# Antibody Fv mutations against bacterial acyl carrier protein

The target, bacterial acyl carrier protein: MNRDAIFDVLVGHTREILPELGDRQIRSEDRLADLGANSVDRAEIVMLTLESLSLRLPLVETSGPNNLGELADLLHARLQHA

The starting Fv, with its heavy (HC) and light (LC) chains each numbered sequentially: VH: QVQLQESGPGLVKPSETLSLTCTVSGFSISYLLLHWVRQAPGKGLEWLGVIDGPGKTIYNTPFTSRLTISVDTSKNQFSLKLSSVTAADTAVYYCARRSHTPLEHWGQGTLVTVSS VL: EIVLTQSPDFQSVTPKEKVTITCRASQSVGLRLHWYQQKPDQSPKLLIKHISTLLSGIPSRFSGSGSGTDFTLTINSLEAEDAATYYCQQNYLDLATFGQGTKLEIK

Predicted structure:
């Protein structure tokens, strides 16, 4: 699965968990907190994305990225080594 | 077929620690956010807290000094400990999972009675 | 902490009537307002997420509405099996909370 496909999965779960977004365009530079995610929402979005990718990765290892694009990059890199 | 099952002693003496487990079958706890909710007899639902797979927790404010929620990945289990219990802690205790929606999957619940 | 106050606490209802249950939040919860049904000796069952979205398998006689701080669960043409306690819940903040519940009984 390429990076752009992973980003689309991540965005899909983000919209599902944060209903207030509606059809708002979500970009690589967007941050989950700025999109209205509380800490439980963020954990759920990441867990759903990991499940969709069949990727076993502790959530603490996802804390480095500053935005959704960087998070997709991290997940893409970890999926290549899975 | 994710299944959640609460277990533990049905009777706990006042001042002691209530200890429960939530056993997950059919699914890895690596992908779970697990919530604990309780309900005193004849009363409403009370959210206690949530834990993620790595063990990060958030507790409801009244319980921060008495509540410990933990995870054992080797047993695919979550645990709840509530210290210094009183009769007010008598309740059915549920574990519940958030999936794509708010708490959609619930265990059957286990009654814990606090009595001498 | 966000307090959810339901009204009424209890209502005795006749089959085929329209039933309205309200939930008022102490502050705005956006779209993060959900409804559960709980029958005696059963676990709660999620009926409606995000104010108005029915879960799969939930009868169309159930509907949700509202915005900001004021929300409503409506049962159109009540059936006997709808006798239960209903709870609203918010997860807008990290600390989730439930309303105190509304018990519906059949006359």

All structures and binding outcomes here were computed, and none was measured.

## Design 1: LC N91L

Predicted affinity fell sharply with LC N91L, so the starting design remained the incumbent. In CDR-L3, Asn91 had hydrogen-bonded through its backbone to target Asn38, whereas leucine made no lasting contact. Leucine has the same backbone groups, so the asparagine side chain may have been holding the loop in position.

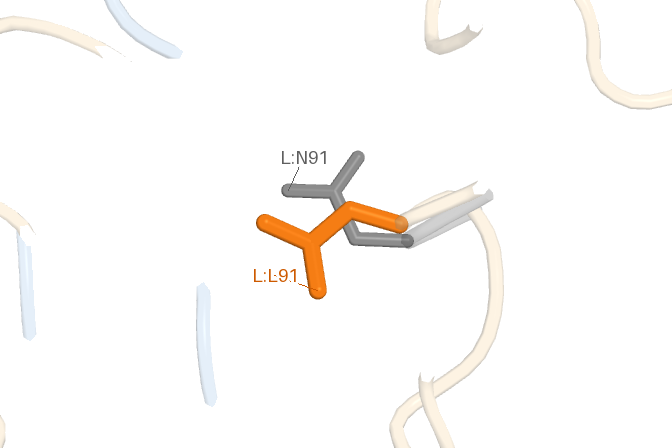
LC N91L, with no target residue near enough to draw; close-ups show old side chains in gray, new ones in orange and target residues in blue. These views use one predicted model apiece and draw its polar contacts as dashes; a bond that most other predictions lack is treated as absent in the text.

## Design 2: HC S99G

HC S99G was computed to be neutral and was not kept. Ser99 in CDR-H3 had only grazed target Ile17, Glu44 and Leu48, and glycine still brushed Glu44, so there was apparently little to lose.

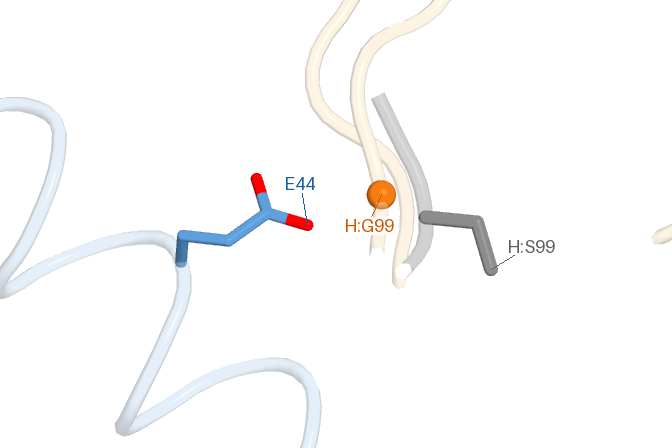
HC S99G beside target Glu44.

## Design 3: HC K56A

Predicted affinity held steady with HC K56A, and the incumbent stayed. Alanine gave up the CDR-H2 lysine's faint contact with target Ser39. Although the target is acidic, this positive charge had formed no salt bridge with it.

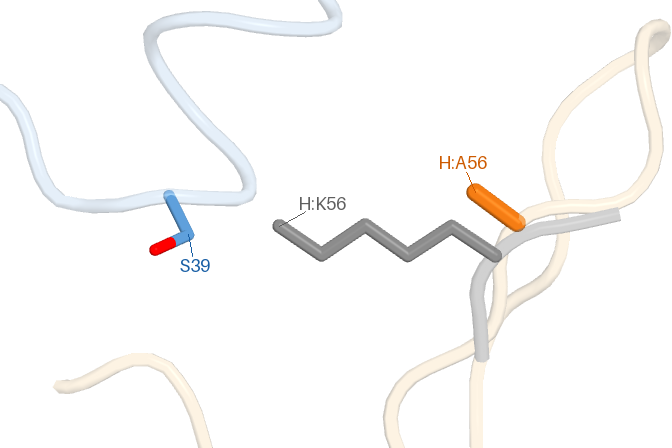
HC K56A near target Ser39.

## Design 4: HC S30F + HC L32A

HC S30F + HC L32A raised predicted affinity, and this design became the incumbent. Both original CDR-H1 residues had merely skimmed target Met47. Phe30 lay against target Arg56 and Leu57, while Ala32 had no persistent contact.

Elsewhere, HC Pro54 gained contact with target Met47, HC Arg98 met target Val40, and the HC His100 backbone hydrogen-bonded to target Glu44. The aromatic ring may have covered more of the target loop, or the smaller alanine may have let its neighbors settle. Neither mutation was tested alone, so the credit belongs to the pair.

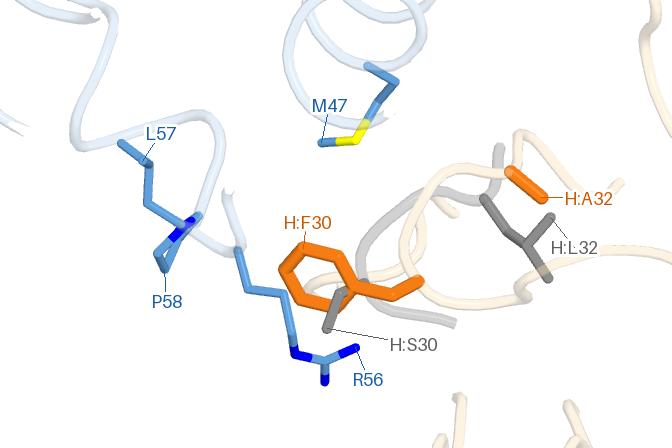
HC S30F + HC L32A with target Met47, Arg56, Leu57 and Pro58.

## Design 5: HC S28D

HC S28D left predicted affinity about the same and was dropped. This CDR-H1 position exchanged a glancing contact with target Glu51 for a salt bridge to target Arg56. The attraction may only have repaid the cost of pulling water away from the charges.

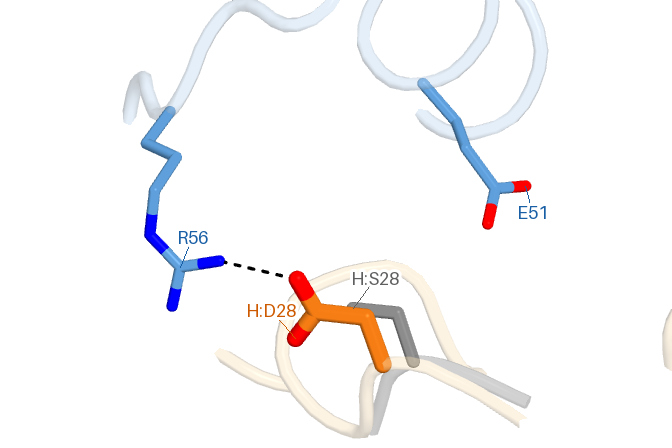
HC S28D with target Glu51 and Arg56.

## Design 6: HC T101G

HC T101G was computed to be favorable and was carried forward. Thr101 in CDR-H3 had rested against target Ile17 and hydrogen-bonded through its backbone to target Glu44. Glycine lost the Ile17 contact but kept the bond, and LC Arg32 gained a hydrogen bond to the backbone of target Gly36. Threonine's β-branched side chain restricts the backbone, so removing it plausibly let the loop sit with less strain.

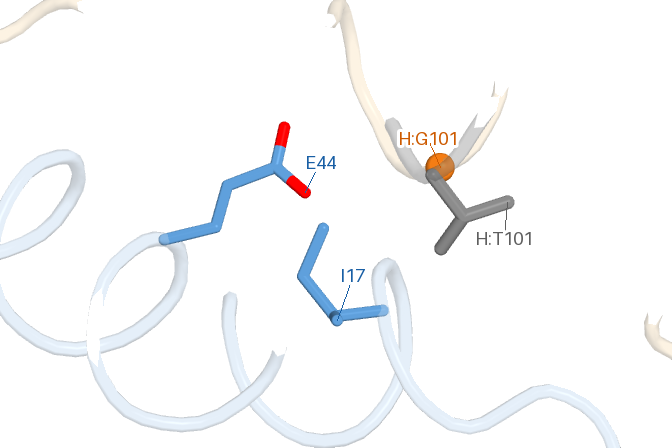
HC T101G with target Ile17 and Glu44.

## Design 7: LC L93S

The CDR-L3 mutation LC L93S was predicted to be harmless but did not displace the incumbent. Leucine's backbone hydrogen bond to target Asn38 gave way to a marginal touch from serine. Neighboring LC Asp94 picked up contact with that asparagine, perhaps compensating.

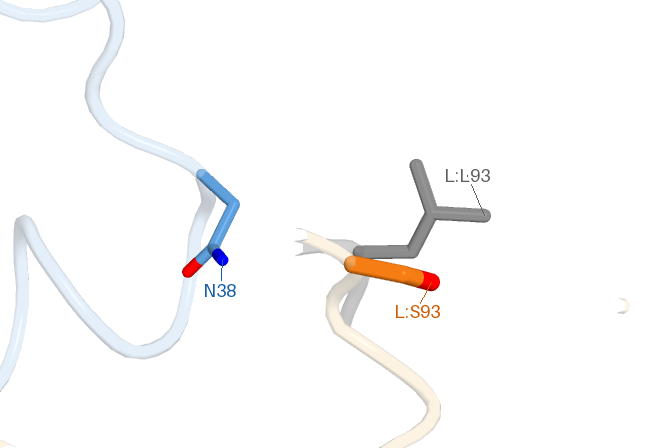
LC L93S next to target Asn38.

## Design 8: HC P54D

Predicted affinity rose with HC P54D, giving a new incumbent. Pro54 in CDR-H2 had leaned on target Met47 and Pro58. Aspartate instead contacted target Pro58 and Leu59 and hydrogen-bonded to the backbone of Leu59 and Val60.

Those target residues begin a helix, where backbone NH groups typically lack partners. A carboxylate can cap such groups and proline cannot, which likely explains the gain.

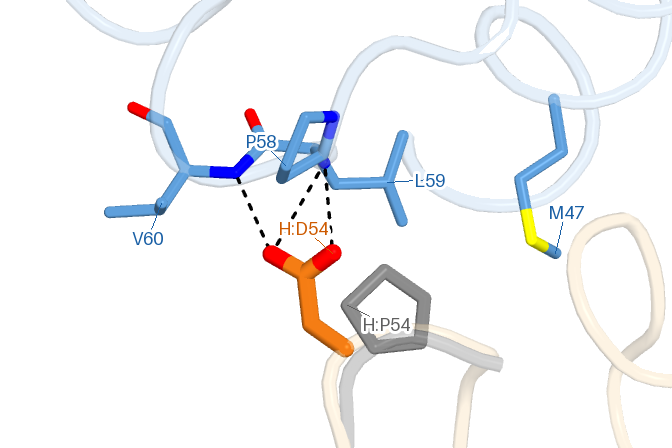
HC P54D with target Met47, Pro58, Leu59 and Val60.

## Design 9: HC Y31L

HC Y31L made little difference to predicted affinity and was not adopted. Tyr31 in CDR-H1 had covered target Leu50, Glu51 and Leu55 and hydrogen-bonded to the Leu55 backbone. Leucine lost that bond but lay along target Met47, Leu50 and Glu51, suggesting that nonpolar bulk served about as well.

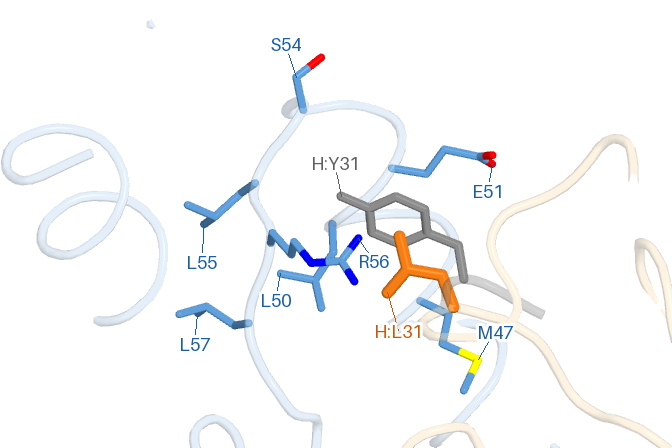
HC Y31L among target residues including Met47, Leu50, Glu51 and Leu55.

## Design 10: HC L33V

With HC L33V, computed affinity stayed level and the incumbent stood. Leu33 in CDR-H1 had spanned target Val40, Ala43, Glu44 and Met47, of which the shorter valine reached only Glu44. HC Val50 and HC Asp52 took up contact with target Val40 and Met47, respectively, possibly offsetting the loss, though HC Asp52 left target Leu59.

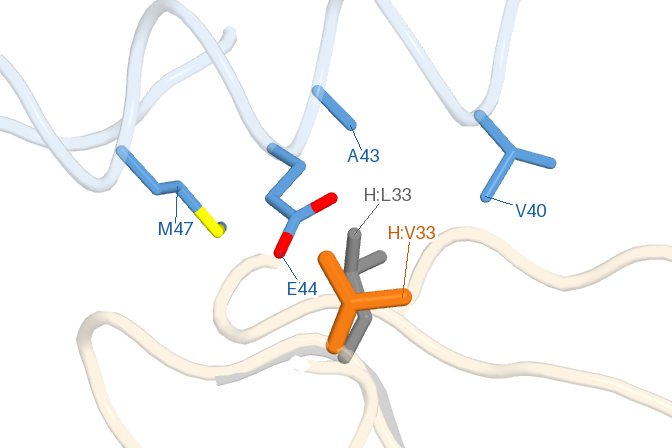
HC L33V facing target Val40, Ala43, Glu44 and Met47.

## Design 11: HC S99K

HC S99K was predicted to be neither helpful nor harmful and was set aside. Like serine, lysine only brushed target Glu44, and its charge found no salt-bridge partner.

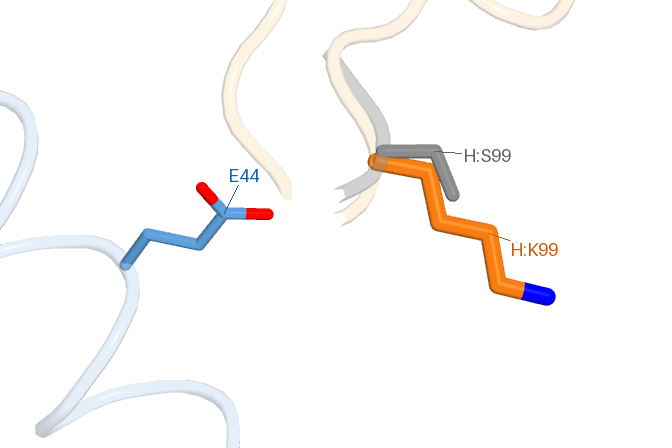
HC S99K beside target Glu44.

## Design 12: HC S99R + LC R32T

Together, HC S99R + LC R32T were computed to be neutral, and neither was kept. HC Arg99 reached target Leu48 and formed a salt bridge with target Glu51, well beyond serine's light touch on Glu44. In CDR-L1, threonine lost everything Arg32 had made with the target: contact with Pro19 and Glu20, salt bridges to Glu20 and Asp41, and the bond to the Gly36 backbone. A gain may have canceled a loss, but the pair cannot establish that.

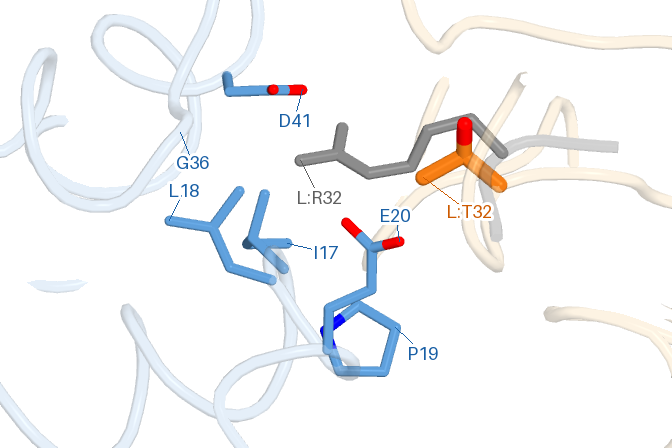
LC R32T with target residues including Pro19, Glu20, Gly36 and Asp41.

## Design 13: HC R98M

Predicted affinity hardly moved with HC R98M, so arginine stayed. Methionine preserved this CDR-H3 position's contact with target Val40 and Glu44 but lost the salt bridges to Asp41 and Glu44. LC Asp94 also lost packing against target Ser39 and Val40. A long side chain may therefore have mattered more here than charge.

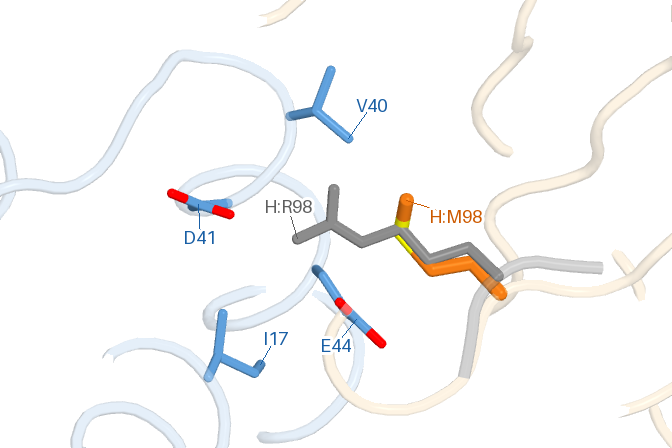
HC R98M with target Ile17, Val40, Asp41 and Glu44.

## Design 14: LC D94N

LC D94N was predicted to be harmless and was not carried forward. Asp94 in CDR-L3 had hydrogen-bonded to the side chain and backbone of target Ser39. Asparagine did likewise and added a bond to the target Val40 backbone, suggesting that a short polar group sufficed, charged or not.

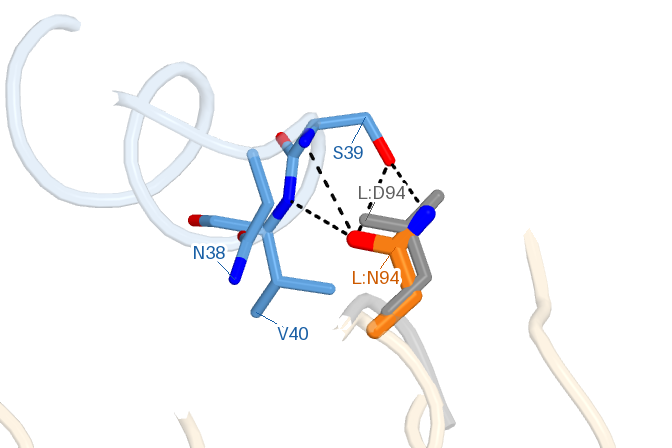
LC D94N with target Asn38, Ser39 and Val40.

## Design 15: HC G101I

HC G101I was computed to be unfavorable, and the incumbent kept its glycine. Isoleucine lost the backbone hydrogen bond to target Glu44 and made no stable contact in return. HC Arg98 also slipped off target Val40, and HC His100 off target Ile17, although HC Asp52 gained target Met47. The bulky, branched side chain probably distorted CDR-H3.

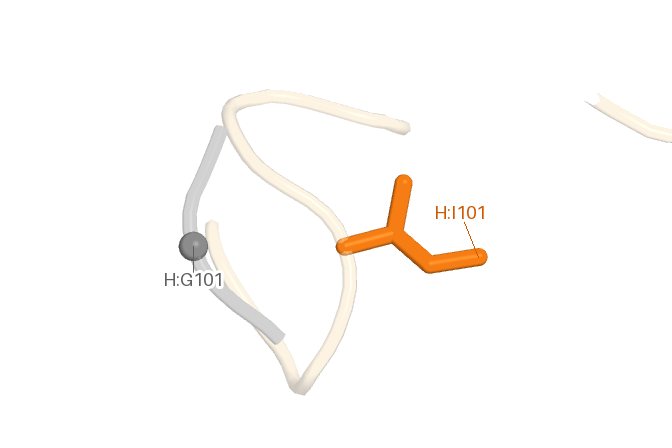
HC G101I, with the old binder laid onto the new pose and no target residue near enough to draw.

## Design 16: HC F30W

HC F30W produced no clear change in predicted affinity and was not retained. Phenylalanine had lain across target Arg56, Leu57 and Pro58, while tryptophan contacted only Arg56 and Pro58. Either ring seemed to suit this loop, with no benefit from the larger one.

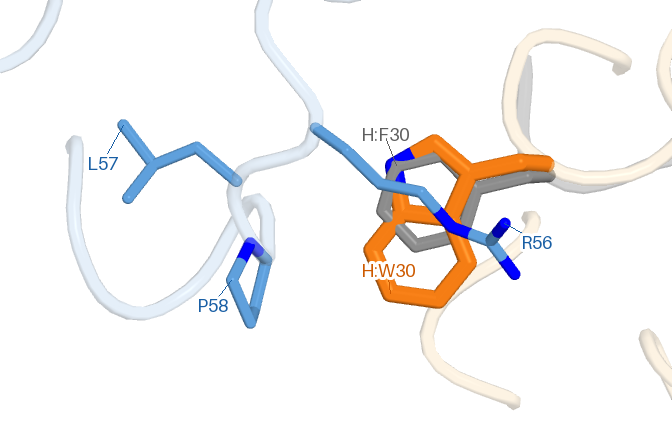
HC F30W against target Arg56, Leu57 and Pro58.

## Design 17: HC G101Y + LC L31H

The pair HC G101Y + LC L31H was predicted to be harmful and was discarded. In CDR-L1, histidine reproduced leucine's contacts with target Pro19 and Glu20, including the backbone hydrogen bond. HC Tyr101 lost glycine's bond to target Glu44, and HC Arg98 and His100 again let go of target Val40 and Ile17. The resemblance to HC G101I points toward the tyrosine, though neither mutation was isolated.

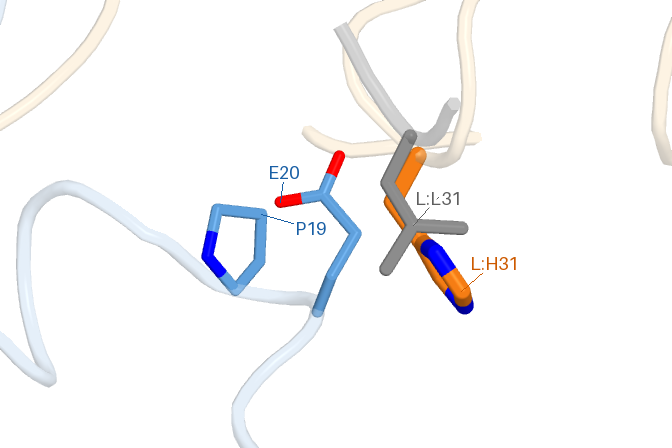
LC L31H with target Pro19 and Glu20.

## Design 18: LC G30D

Predicted affinity was essentially unchanged by LC G30D, and the incumbent held. Glycine in CDR-L1 had scarcely reached target Glu20, whereas aspartate pressed against it, bringing like charges close. Added contact and repulsion may have balanced out.

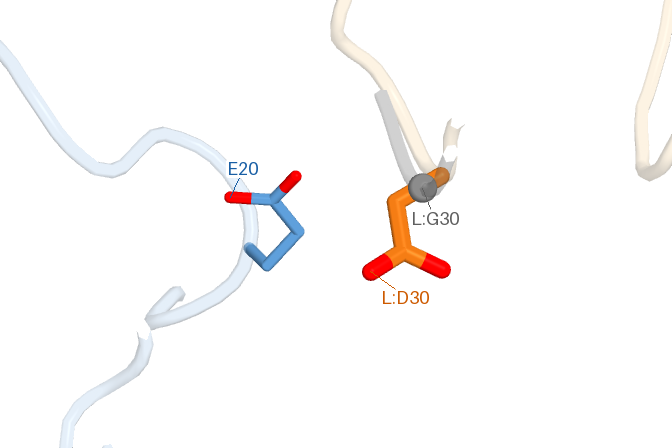
LC G30D beside target Glu20.

## The best design overall

Design 8, carrying HC S30F + HC L32A + HC P54D + HC T101G, finished as the incumbent. Its predicted affinity was far above that of the start, and its interface was modelled with confidence.

Its sequence: VH: QVQLQESGPGLVKPSETLSLTCTVSGFSIFYALLHWVRQAPGKGLEWLGVIDGDGKTIYNTPFTSRLTISVDTSKNQFSLKLSSVTAADTAVYYCARRSHGPLEHWGQGTLVTVSS VL: EIVLTQSPDFQSVTPKEKVTITCRASQSVGLRLHWYQQKPDQSPKLLIKHISTLLSGIPSRFSGSGSGTDFTLTINSLEAEDAATYYCQQNYLDLATFGQGTKLEIK

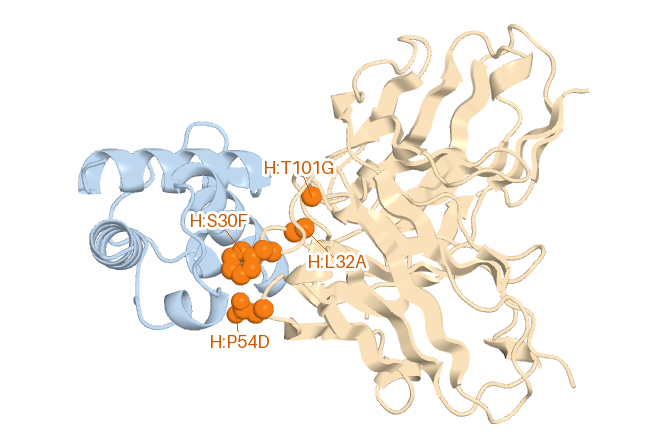
The whole final complex, with the target in pale blue, the binder in pale orange and side chains that differ from the start as orange spheres.

## What this target wants from a binder

Along target Arg56 to Val60, the predictions favored aspartate at HC 54 to bond with the backbone at the start of the helix. They also favored an aromatic ring at HC 30 together with alanine at HC 32. Next to that patch, tyrosine or leucine at HC 31 and leucine or valine at HC 33 covered the helix containing target Glu44 and Met47 about equally well.

Near target Glu44, the models preferred glycine at HC 101, with its backbone hydrogen bond intact, and accepted arginine or methionine at HC 98. Around target Asn38 and Ser39, they strongly favored asparagine over leucine at LC 91 and accepted aspartate or asparagine at LC 94. LC Leu31 and Arg32 covered target Pro19 and Glu20, though neither was varied alone.

The predictions argued against leucine at LC 91 and bulky residues at HC 101, both of which cost backbone hydrogen bonds. Despite the target's acidity, designs that added salt bridges or positive charge brought no computed gain, so loop fit and backbone hydrogen bonding appeared to be the better priorities.